Target, 30S ribosomal protein S25e from a Thermoprotei archaeon: MGGTKKKTISQMEKQQKLKERKEKEKAERERRKREEKEQRDRSVKMVAASEEQIKIIEQEALNNGYVTPYTVASKLNVRLSVAKILLRDAEARGVIRLVSKSPRAIIYAPAKVAVAASAK

Starting design, a 90-residue minibinder: SEEESRRLRREVDRLLRRLNRIVDRAEEVAERRELSPELEREFFRLRLEVNEVFTNYRLSLMAGGRNFRGFIRQAREHYRRWRNFLRLIQ

In silico complex, binder last:
Amino acid sequence: MGGTKKKTISQMEKQQKLKERKEKEKAERERRKREEKEQRDRSVKMVAASEEQIKIIEQEALNNGYVTPYTVASKLNVRLSVAKILLRDAEARGVIRLVSKSPRAIIYAPAKVAVAASAK
Amino acid sequence: SEEESRRLRREVDRLLRRLNRIVDRAEEVAERRELSPELEREFFRLRLEVNEVFTNYRLSLMAGGRNFRGFIRQAREHYRRWRNFLRLIQ
Repeated sequence: MGGTKKKTISQMEKQQKLKERKEKEKAERERRKREEKEQRDRSVKMVAASEEQIKIIEQEALNNGYVTPYTVASKLNVRLSVAKILLRDAEARGVIRLVSKSPRAIIYAPAKVAVAASAK
Repeated sequence: SEEESRRLRREVDRLLRRLNRIVDRAEEVAERRELSPELEREFFRLRLEVNEVFTNYRLSLMAGGRNFRGFIRQAREHYRRWRNFLRLIQ
């Protein structure tokens, strides 16, 4: 009944170490891919405003005459950093315009409504 | 008088710069510390309310408003609240 060659103990240990190395490499690649996917997901979410979010920002600006990052963060229930990105995107789309930028006072107005200037 | 209004405006500007610095300091500390849920809520509320002071001041200037004494009082009040908060989280 001739034979199948049996692997030596040394050959079995070598194959096992190679298999473990390949599994470790595969696990590391999968971890990196997962980390890269999570990074991309965060970047896309922080860069793009949805059409619904832009409409809410425009409506808020029209209703109040202005919006700020805190107004948007509260209204949309997002972090302040996200609110700032959304406002820049809304400005880029032409629905709002920047009317004041100073420490702690970033103010946008509706693009179609002029903010009255005051004179001293 | 116009001279008094300019003096008061300069005072508001000075006080708001001081207030901004202590808010910056508190934000730096809060970034490095884990705050309890209660402190996180107070932190958010303090930031919201101080943003209203800065925003309302700019809006008032744009509208030609001269209620600088009111903004001096608000700036001083918020400075005390932020100083107390900073001591709690340091």

The site combines an aromatic and aliphatic surface (target Tyr66, Tyr70 and Ile107) with a positively charged loop residue, Arg104. Binder helix 1 surrounds that arginine with Asn20, Val23, Asp24 and Glu27. From helix 2, Phe54 also rests against it, while Arg47, Leu48 and Asn51 meet Tyr70, and Thr55 and Leu59 cover Tyr66 and Ile107. All structures and outcomes here are computed, and no binding has been measured.

## Candidate 1

With binder Glu2 to Asp and Arg47 to Gln, the design ranks higher, and both are kept. Position 2 has no steady target contact, and Gln47 lies against target Tyr70 as the arginine did. Nearby, binder Asn51 gains hydrogen bonds to target Thr68 and the Arg104 backbone. Removing a positive charge near Arg104 may help, but neither substitution is tested alone.

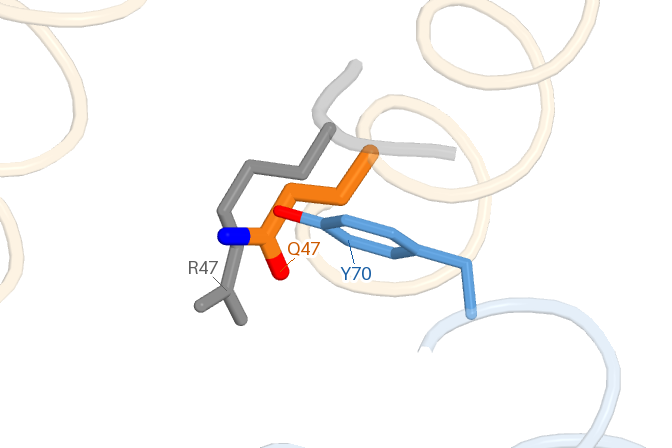
Arg47 to Gln beside target Tyr70, with the old side chain gray, the new one orange and the target blue. Dashes in these pictures mark polar contacts in a single prediction; the text follows the consensus of the predictions, so the two can differ.

## Candidate 2

Gln47 to Leu with Asn51 to Lys sharply reduces predicted binding, and the binder can no longer be placed reliably. Lysine is probably too long to reproduce asparagine's hydrogen bonds and brings positive charge toward target Arg104, though Leu47 may contribute.

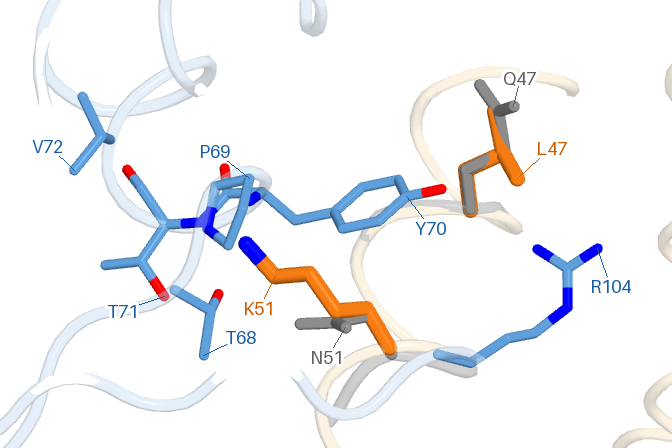
Asn51 to Lys and Gln47 to Leu, overlaid on the earlier pose near target Thr68, Tyr70 and Arg104.

## Candidate 3

Ser60 to Asn is predicted to be neutral and is dropped. Neither side chain steadily touches the target. Binder Arg58 picks up a contact with target Ile107, without evident benefit.

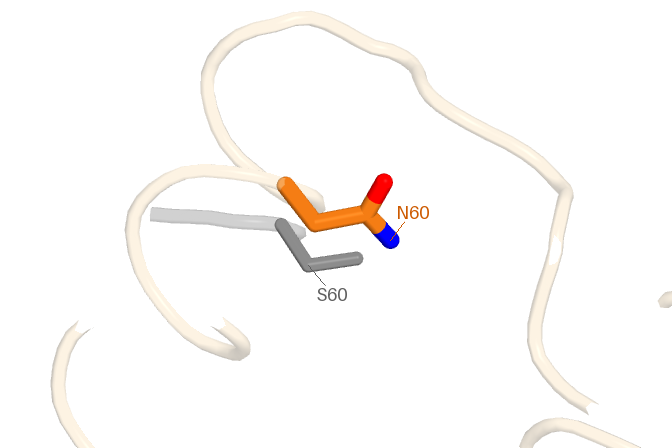
Ser60 to Asn, with no target residue close enough to draw.

## Candidate 4

Asn20 to Asp leaves predicted binding about unchanged and is not kept. A salt bridge to target Arg104 replaces a hydrogen bond and packing with the same residue, apparently an even trade.

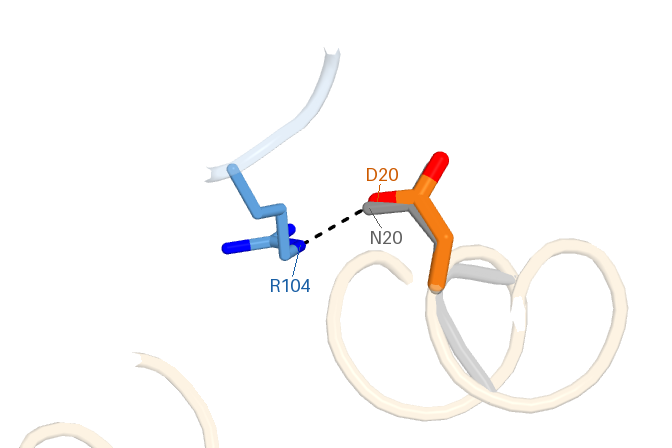
Asn20 to Asp beside target Arg104, with the old binder overlaid on the new pose.

## Candidate 5

Val23 to Leu plus Asn51 to Met ranks lower. Leu23 keeps valine's contact with target Arg104. Met51 lies against Tyr70 and Arg104 but loses the hydrogen bonds to Thr68 and the Arg104 backbone, which seems the likelier cost.

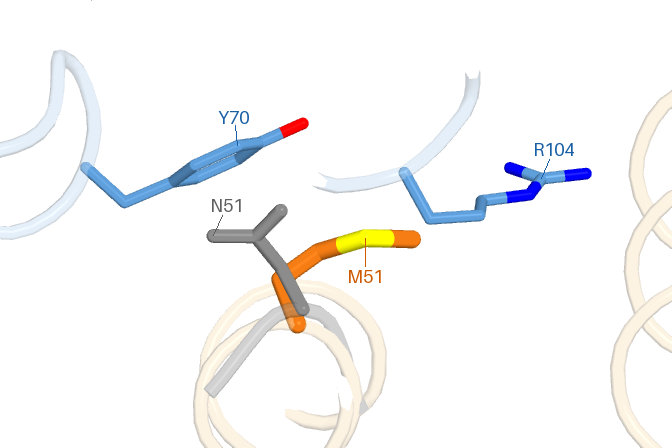
Asn51 to Met near target Tyr70 and Arg104, with the old binder overlaid on the new pose.

## Candidate 6

Combining Val23 to Asp, Glu27 to Leu and Leu48 to Tyr weakens the modelled interaction. A salt bridge to target Arg104 appears at position 23 and disappears at 27. Tyr48 reaches target Ser74, which binder Phe44 stops touching, and Arg58 engages target Ser100 and Ile107. These gains perhaps cannot repay the loss of Glu27 and of nonpolar packing at 23.

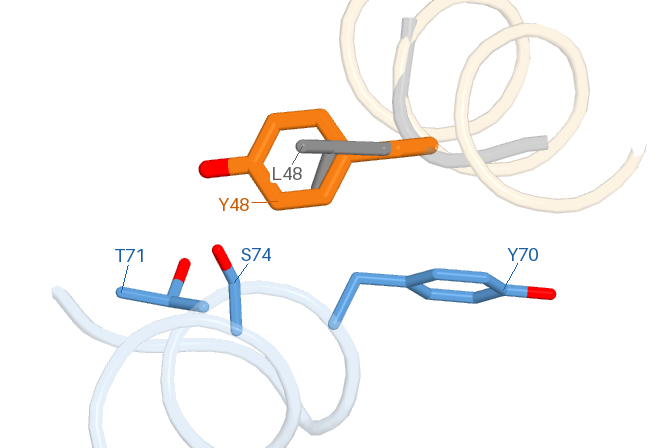
Leu48 to Tyr near target Tyr70, Thr71 and Ser74, with the old binder overlaid on the new pose.

## Candidate 7

Phe44 to Asn, Gln47 to Ser and Asn51 to Leu together underperform in silico. No dependable complex emerges, so only the old contacts offer clues. Smaller polar residues may cover target Tyr70, Ala73 and Ser74 less well, and a leucine side chain cannot hydrogen-bond.

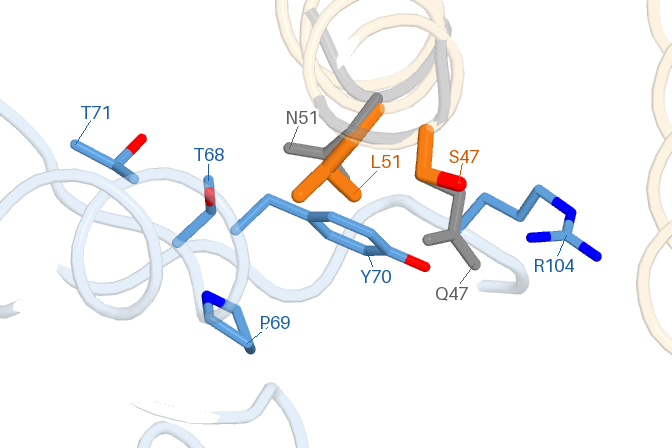
Asn51 to Leu and Gln47 to Ser, overlaid on the earlier pose near target Thr68, Tyr70 and Arg104.

## Candidate 8

Val23 to Leu, Asn51 to Gln and Thr55 to Ala rank far lower as a set, leaving the binding geometry uncertain. Glutamine retains the amide, but its extra methylene could misalign it with target Thr68 and the Arg104 backbone. Changed packing at 23 and 55 could also matter.

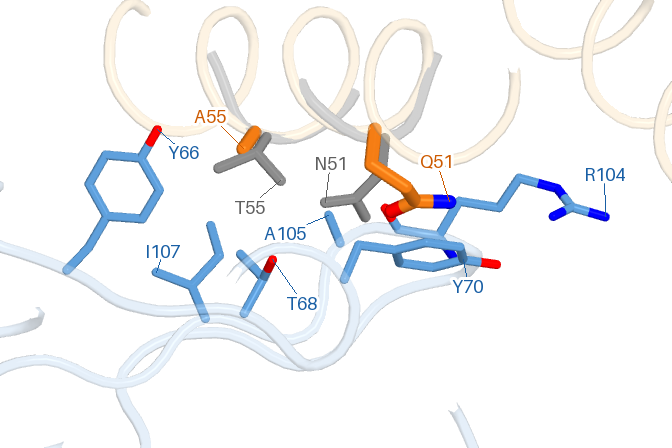
Asn51 to Gln and Thr55 to Ala, overlaid on the earlier pose near target Tyr66, Thr68, Arg104 and Ile107.

## Candidate 9

Glu27 to Phe alone is predicted to be strongly deleterious. The binder has no convincing placement, plausibly because phenylalanine cannot replace the salt bridge to target Arg104 and adds bulk beside it.

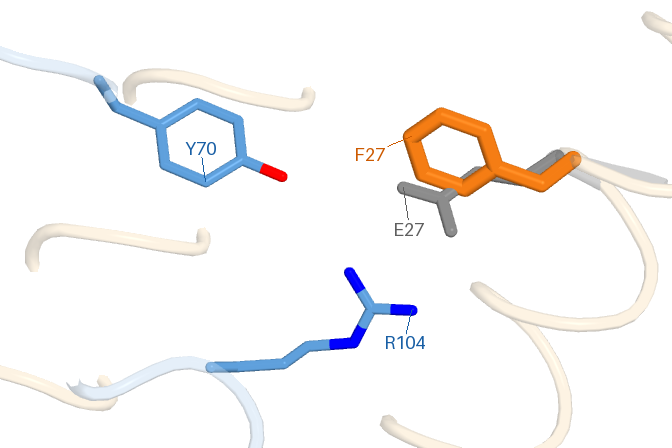
Glu27 to Phe, overlaid on the earlier pose near target Tyr70 and Arg104.

## Candidate 10

With Asn20 to Asp, Val23 to Leu and Thr55 to Ala, predicted binding improves greatly, and this replaces candidate 1 as the best design so far. Asp20 forms a salt bridge with target Arg104, and Leu23 rests against it. Ala55 keeps contact with Ile107 but lets go of Tyr66. Meanwhile binder Asn56 hydrogen-bonds to Tyr66, Phe44 reaches Tyr70 and Arg58 meets Ile107.

The smaller alanine may let helix 2 settle closer. However, Asp20 alone is neutral and the other substitutions also occur in candidate 8, so the credit belongs to the combination, here with Asn51 intact.

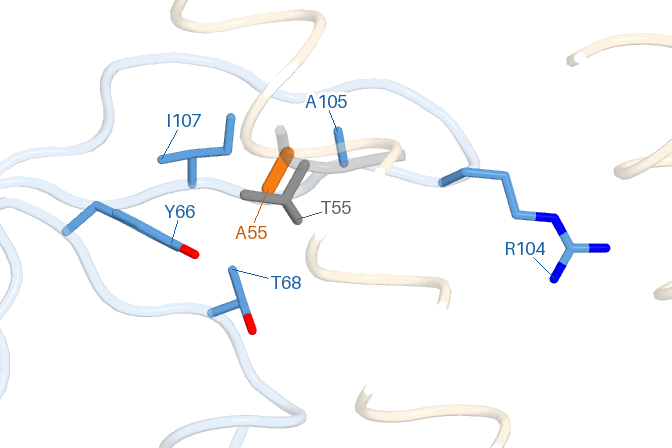
Thr55 to Ala among target Tyr66, Thr68, Arg104, Ala105 and Ile107.

## Candidate 11

Asp20 to Tyr ranks far below the best design so far. The pose becomes unreliable. Since neutral asparagine serves about as well as aspartate in candidate 4, the ring's bulk beside target Arg104 may matter more than the lost charge.

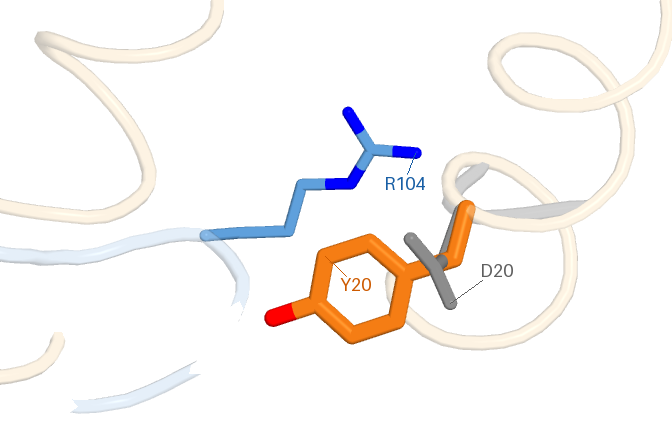
Asp20 to Tyr, overlaid on the earlier pose beside target Arg104.

## Candidate 12

Asn51 to Met, now on its own, makes the modelled interaction much weaker. Methionine again touches target Tyr70 and Arg104 without hydrogen-bonding to Thr68 or the Arg104 backbone. This is the cleanest evidence that nonpolar contact here is a poor substitute for a well-placed amide.

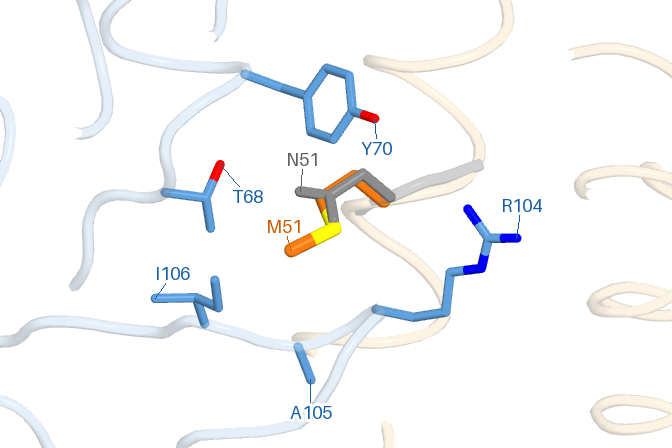
Asn51 to Met near target Thr68, Tyr70 and Arg104.

## Candidate 13

Predicted binding falls steeply with Leu23 to Met and Gln47 to Phe. The old residues sit against target Arg104 and Tyr70 respectively, while the new contacts are too uncertain to read. Crowding by the phenyl ring is possible, but either substitution could be responsible.

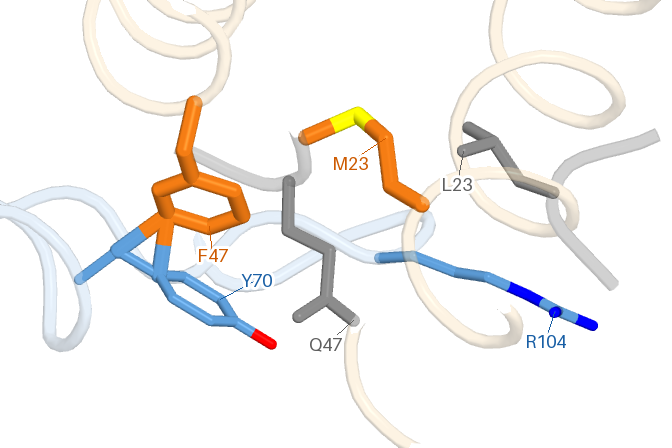
Gln47 to Phe and Leu23 to Met near target Tyr70 and Arg104.

## Candidate 14

Ala55 to Gln, Arg58 to Gln and Leu59 to Phe underperform badly in silico, with no trustworthy pose. All the replaced residues touch target Ile107, and Leu59 also touches Tyr66. Larger side chains at 55 and 59 may push the helix off this patch.

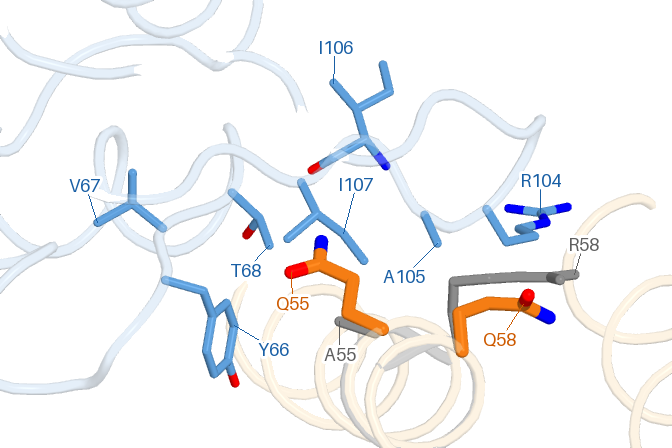
Ala55 to Gln and Arg58 to Gln, overlaid on the earlier pose near target Tyr66 and Ile107.

## Candidate 15

Asn51 to Asp with Phe54 to Asp ranks far lower, and the complex is poorly defined. Acids might seem natural partners for target Arg104, but Asp51 lacks asparagine's hydrogen-bond donor and Asp54 removes the ring lying against the arginine. Either loss could explain the result.

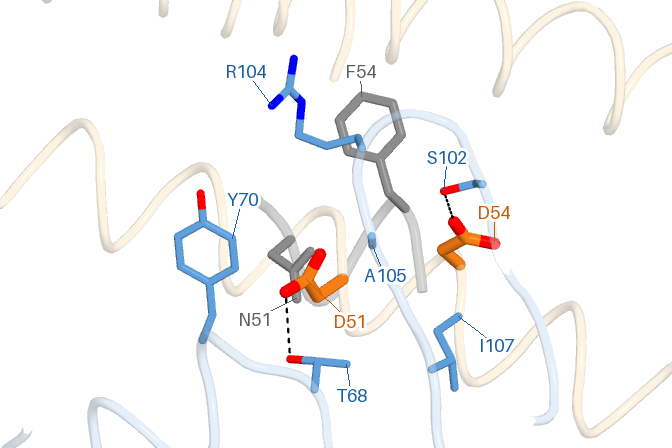
Asn51 to Asp and Phe54 to Asp near target Thr68, Tyr70 and Arg104.

## Candidate 16

Glu52 to Phe is predicted to be beneficial and is carried forward. Glutamate only grazes target Tyr66, whereas phenylalanine packs against both Tyr66 and Thr71, probably covering underused surface. Its binder neighbours gain packing too: Leu48 with Thr71, Asn51 with Thr68 and Ala55 with Tyr66.

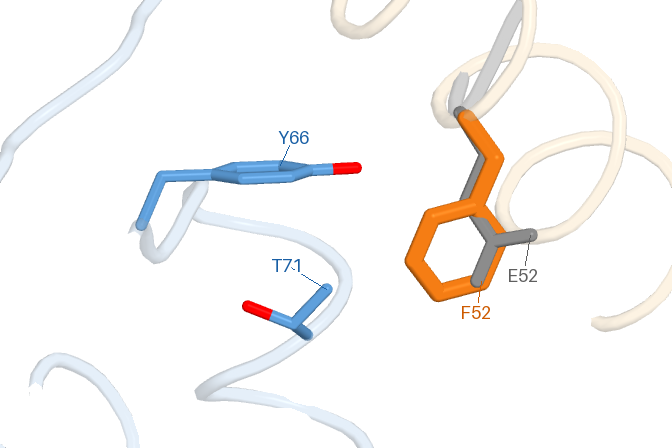
Glu52 to Phe beside target Tyr66 and Thr71.

## Candidate 17

Glu28 to Arg plus His78 to Gln reduces predicted binding. These positions, in helices 1 and 3, make no steady target contact before or after, so the contacts do not explain the drop.

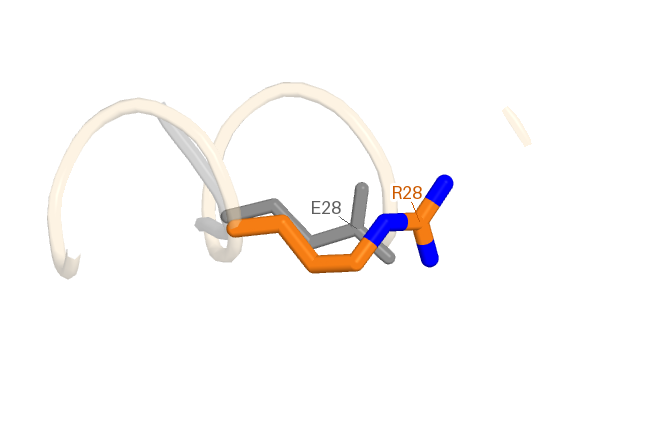
Glu28 to Arg, with no target residue near enough to show.

## Candidate 18

Binder Gly70 to Ser ranks about the same and is not adopted. This helix 3 position has no lasting contact with the target in either form.

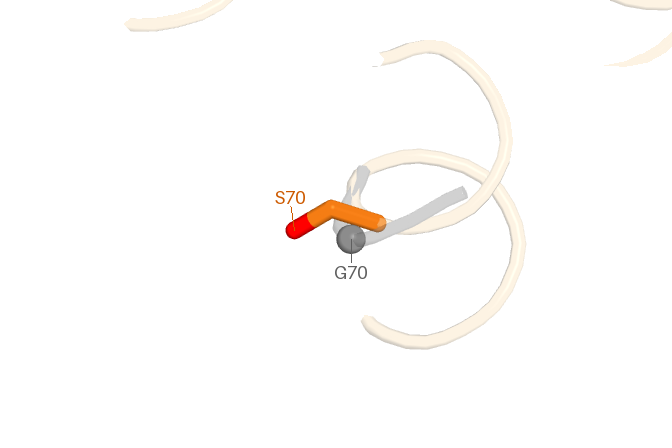
Binder Gly70 to Ser, with no target residue within drawing range.

## The final design

Candidate 16 is the best overall and ranks far above the start. It carries Glu2 to Asp, Asn20 to Asp, Val23 to Leu, Arg47 to Gln, Glu52 to Phe and Thr55 to Ala, and its interface is predicted with confidence.

Final sequence: SDEESRRLRREVDRLLRRLDRILDRAEEVAERRELSPELEREFFRLQLEVNFVFANYRLSLMAGGRNFRGFIRQAREHYRRWRNFLRLIQ

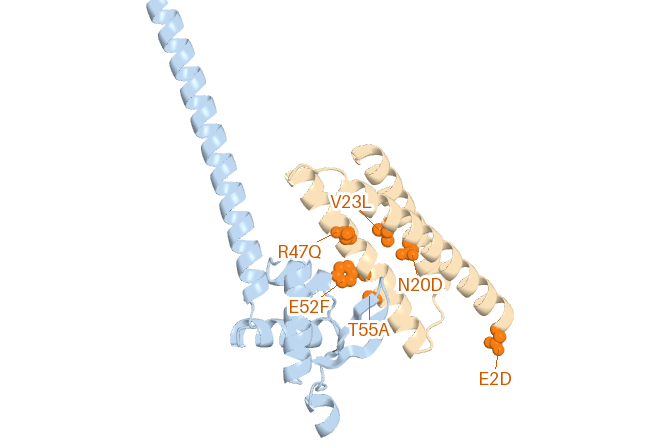
The final complex, with the target pale blue, the binder pale orange and side chains that differ from the start as orange spheres.

## What this target wants

The predictions favor surrounding target Arg104 with both charge and packing: binder Asp20, Asp24 and Glu27 supply salt bridges, while Leu23 and Phe54 provide nonpolar surface. They also favor asparagine at 51, whose short amide links target Thr68 and the Arg104 backbone. Every candidate replacing it ranks lower, although only methionine is tested alone.

Along the target helix bearing Tyr70, the preferred design uses hydrophobic Phe44 and Leu48 with neutral Gln47. Over Tyr66 and Ile107, it combines an aromatic ring at 52, a small residue at 55, a hydrogen bond from Asn56 and packing from Arg58 and Leu59.

The models argue against aromatic rings at 20 or 27 and against trading the hydrogen bonds of Asn51 for nonpolar contact. Less certainly, because those substitutions come in groups, they also disfavor large hydrophobes at 47, an acid at 54 and extra bulk at 55 and 59.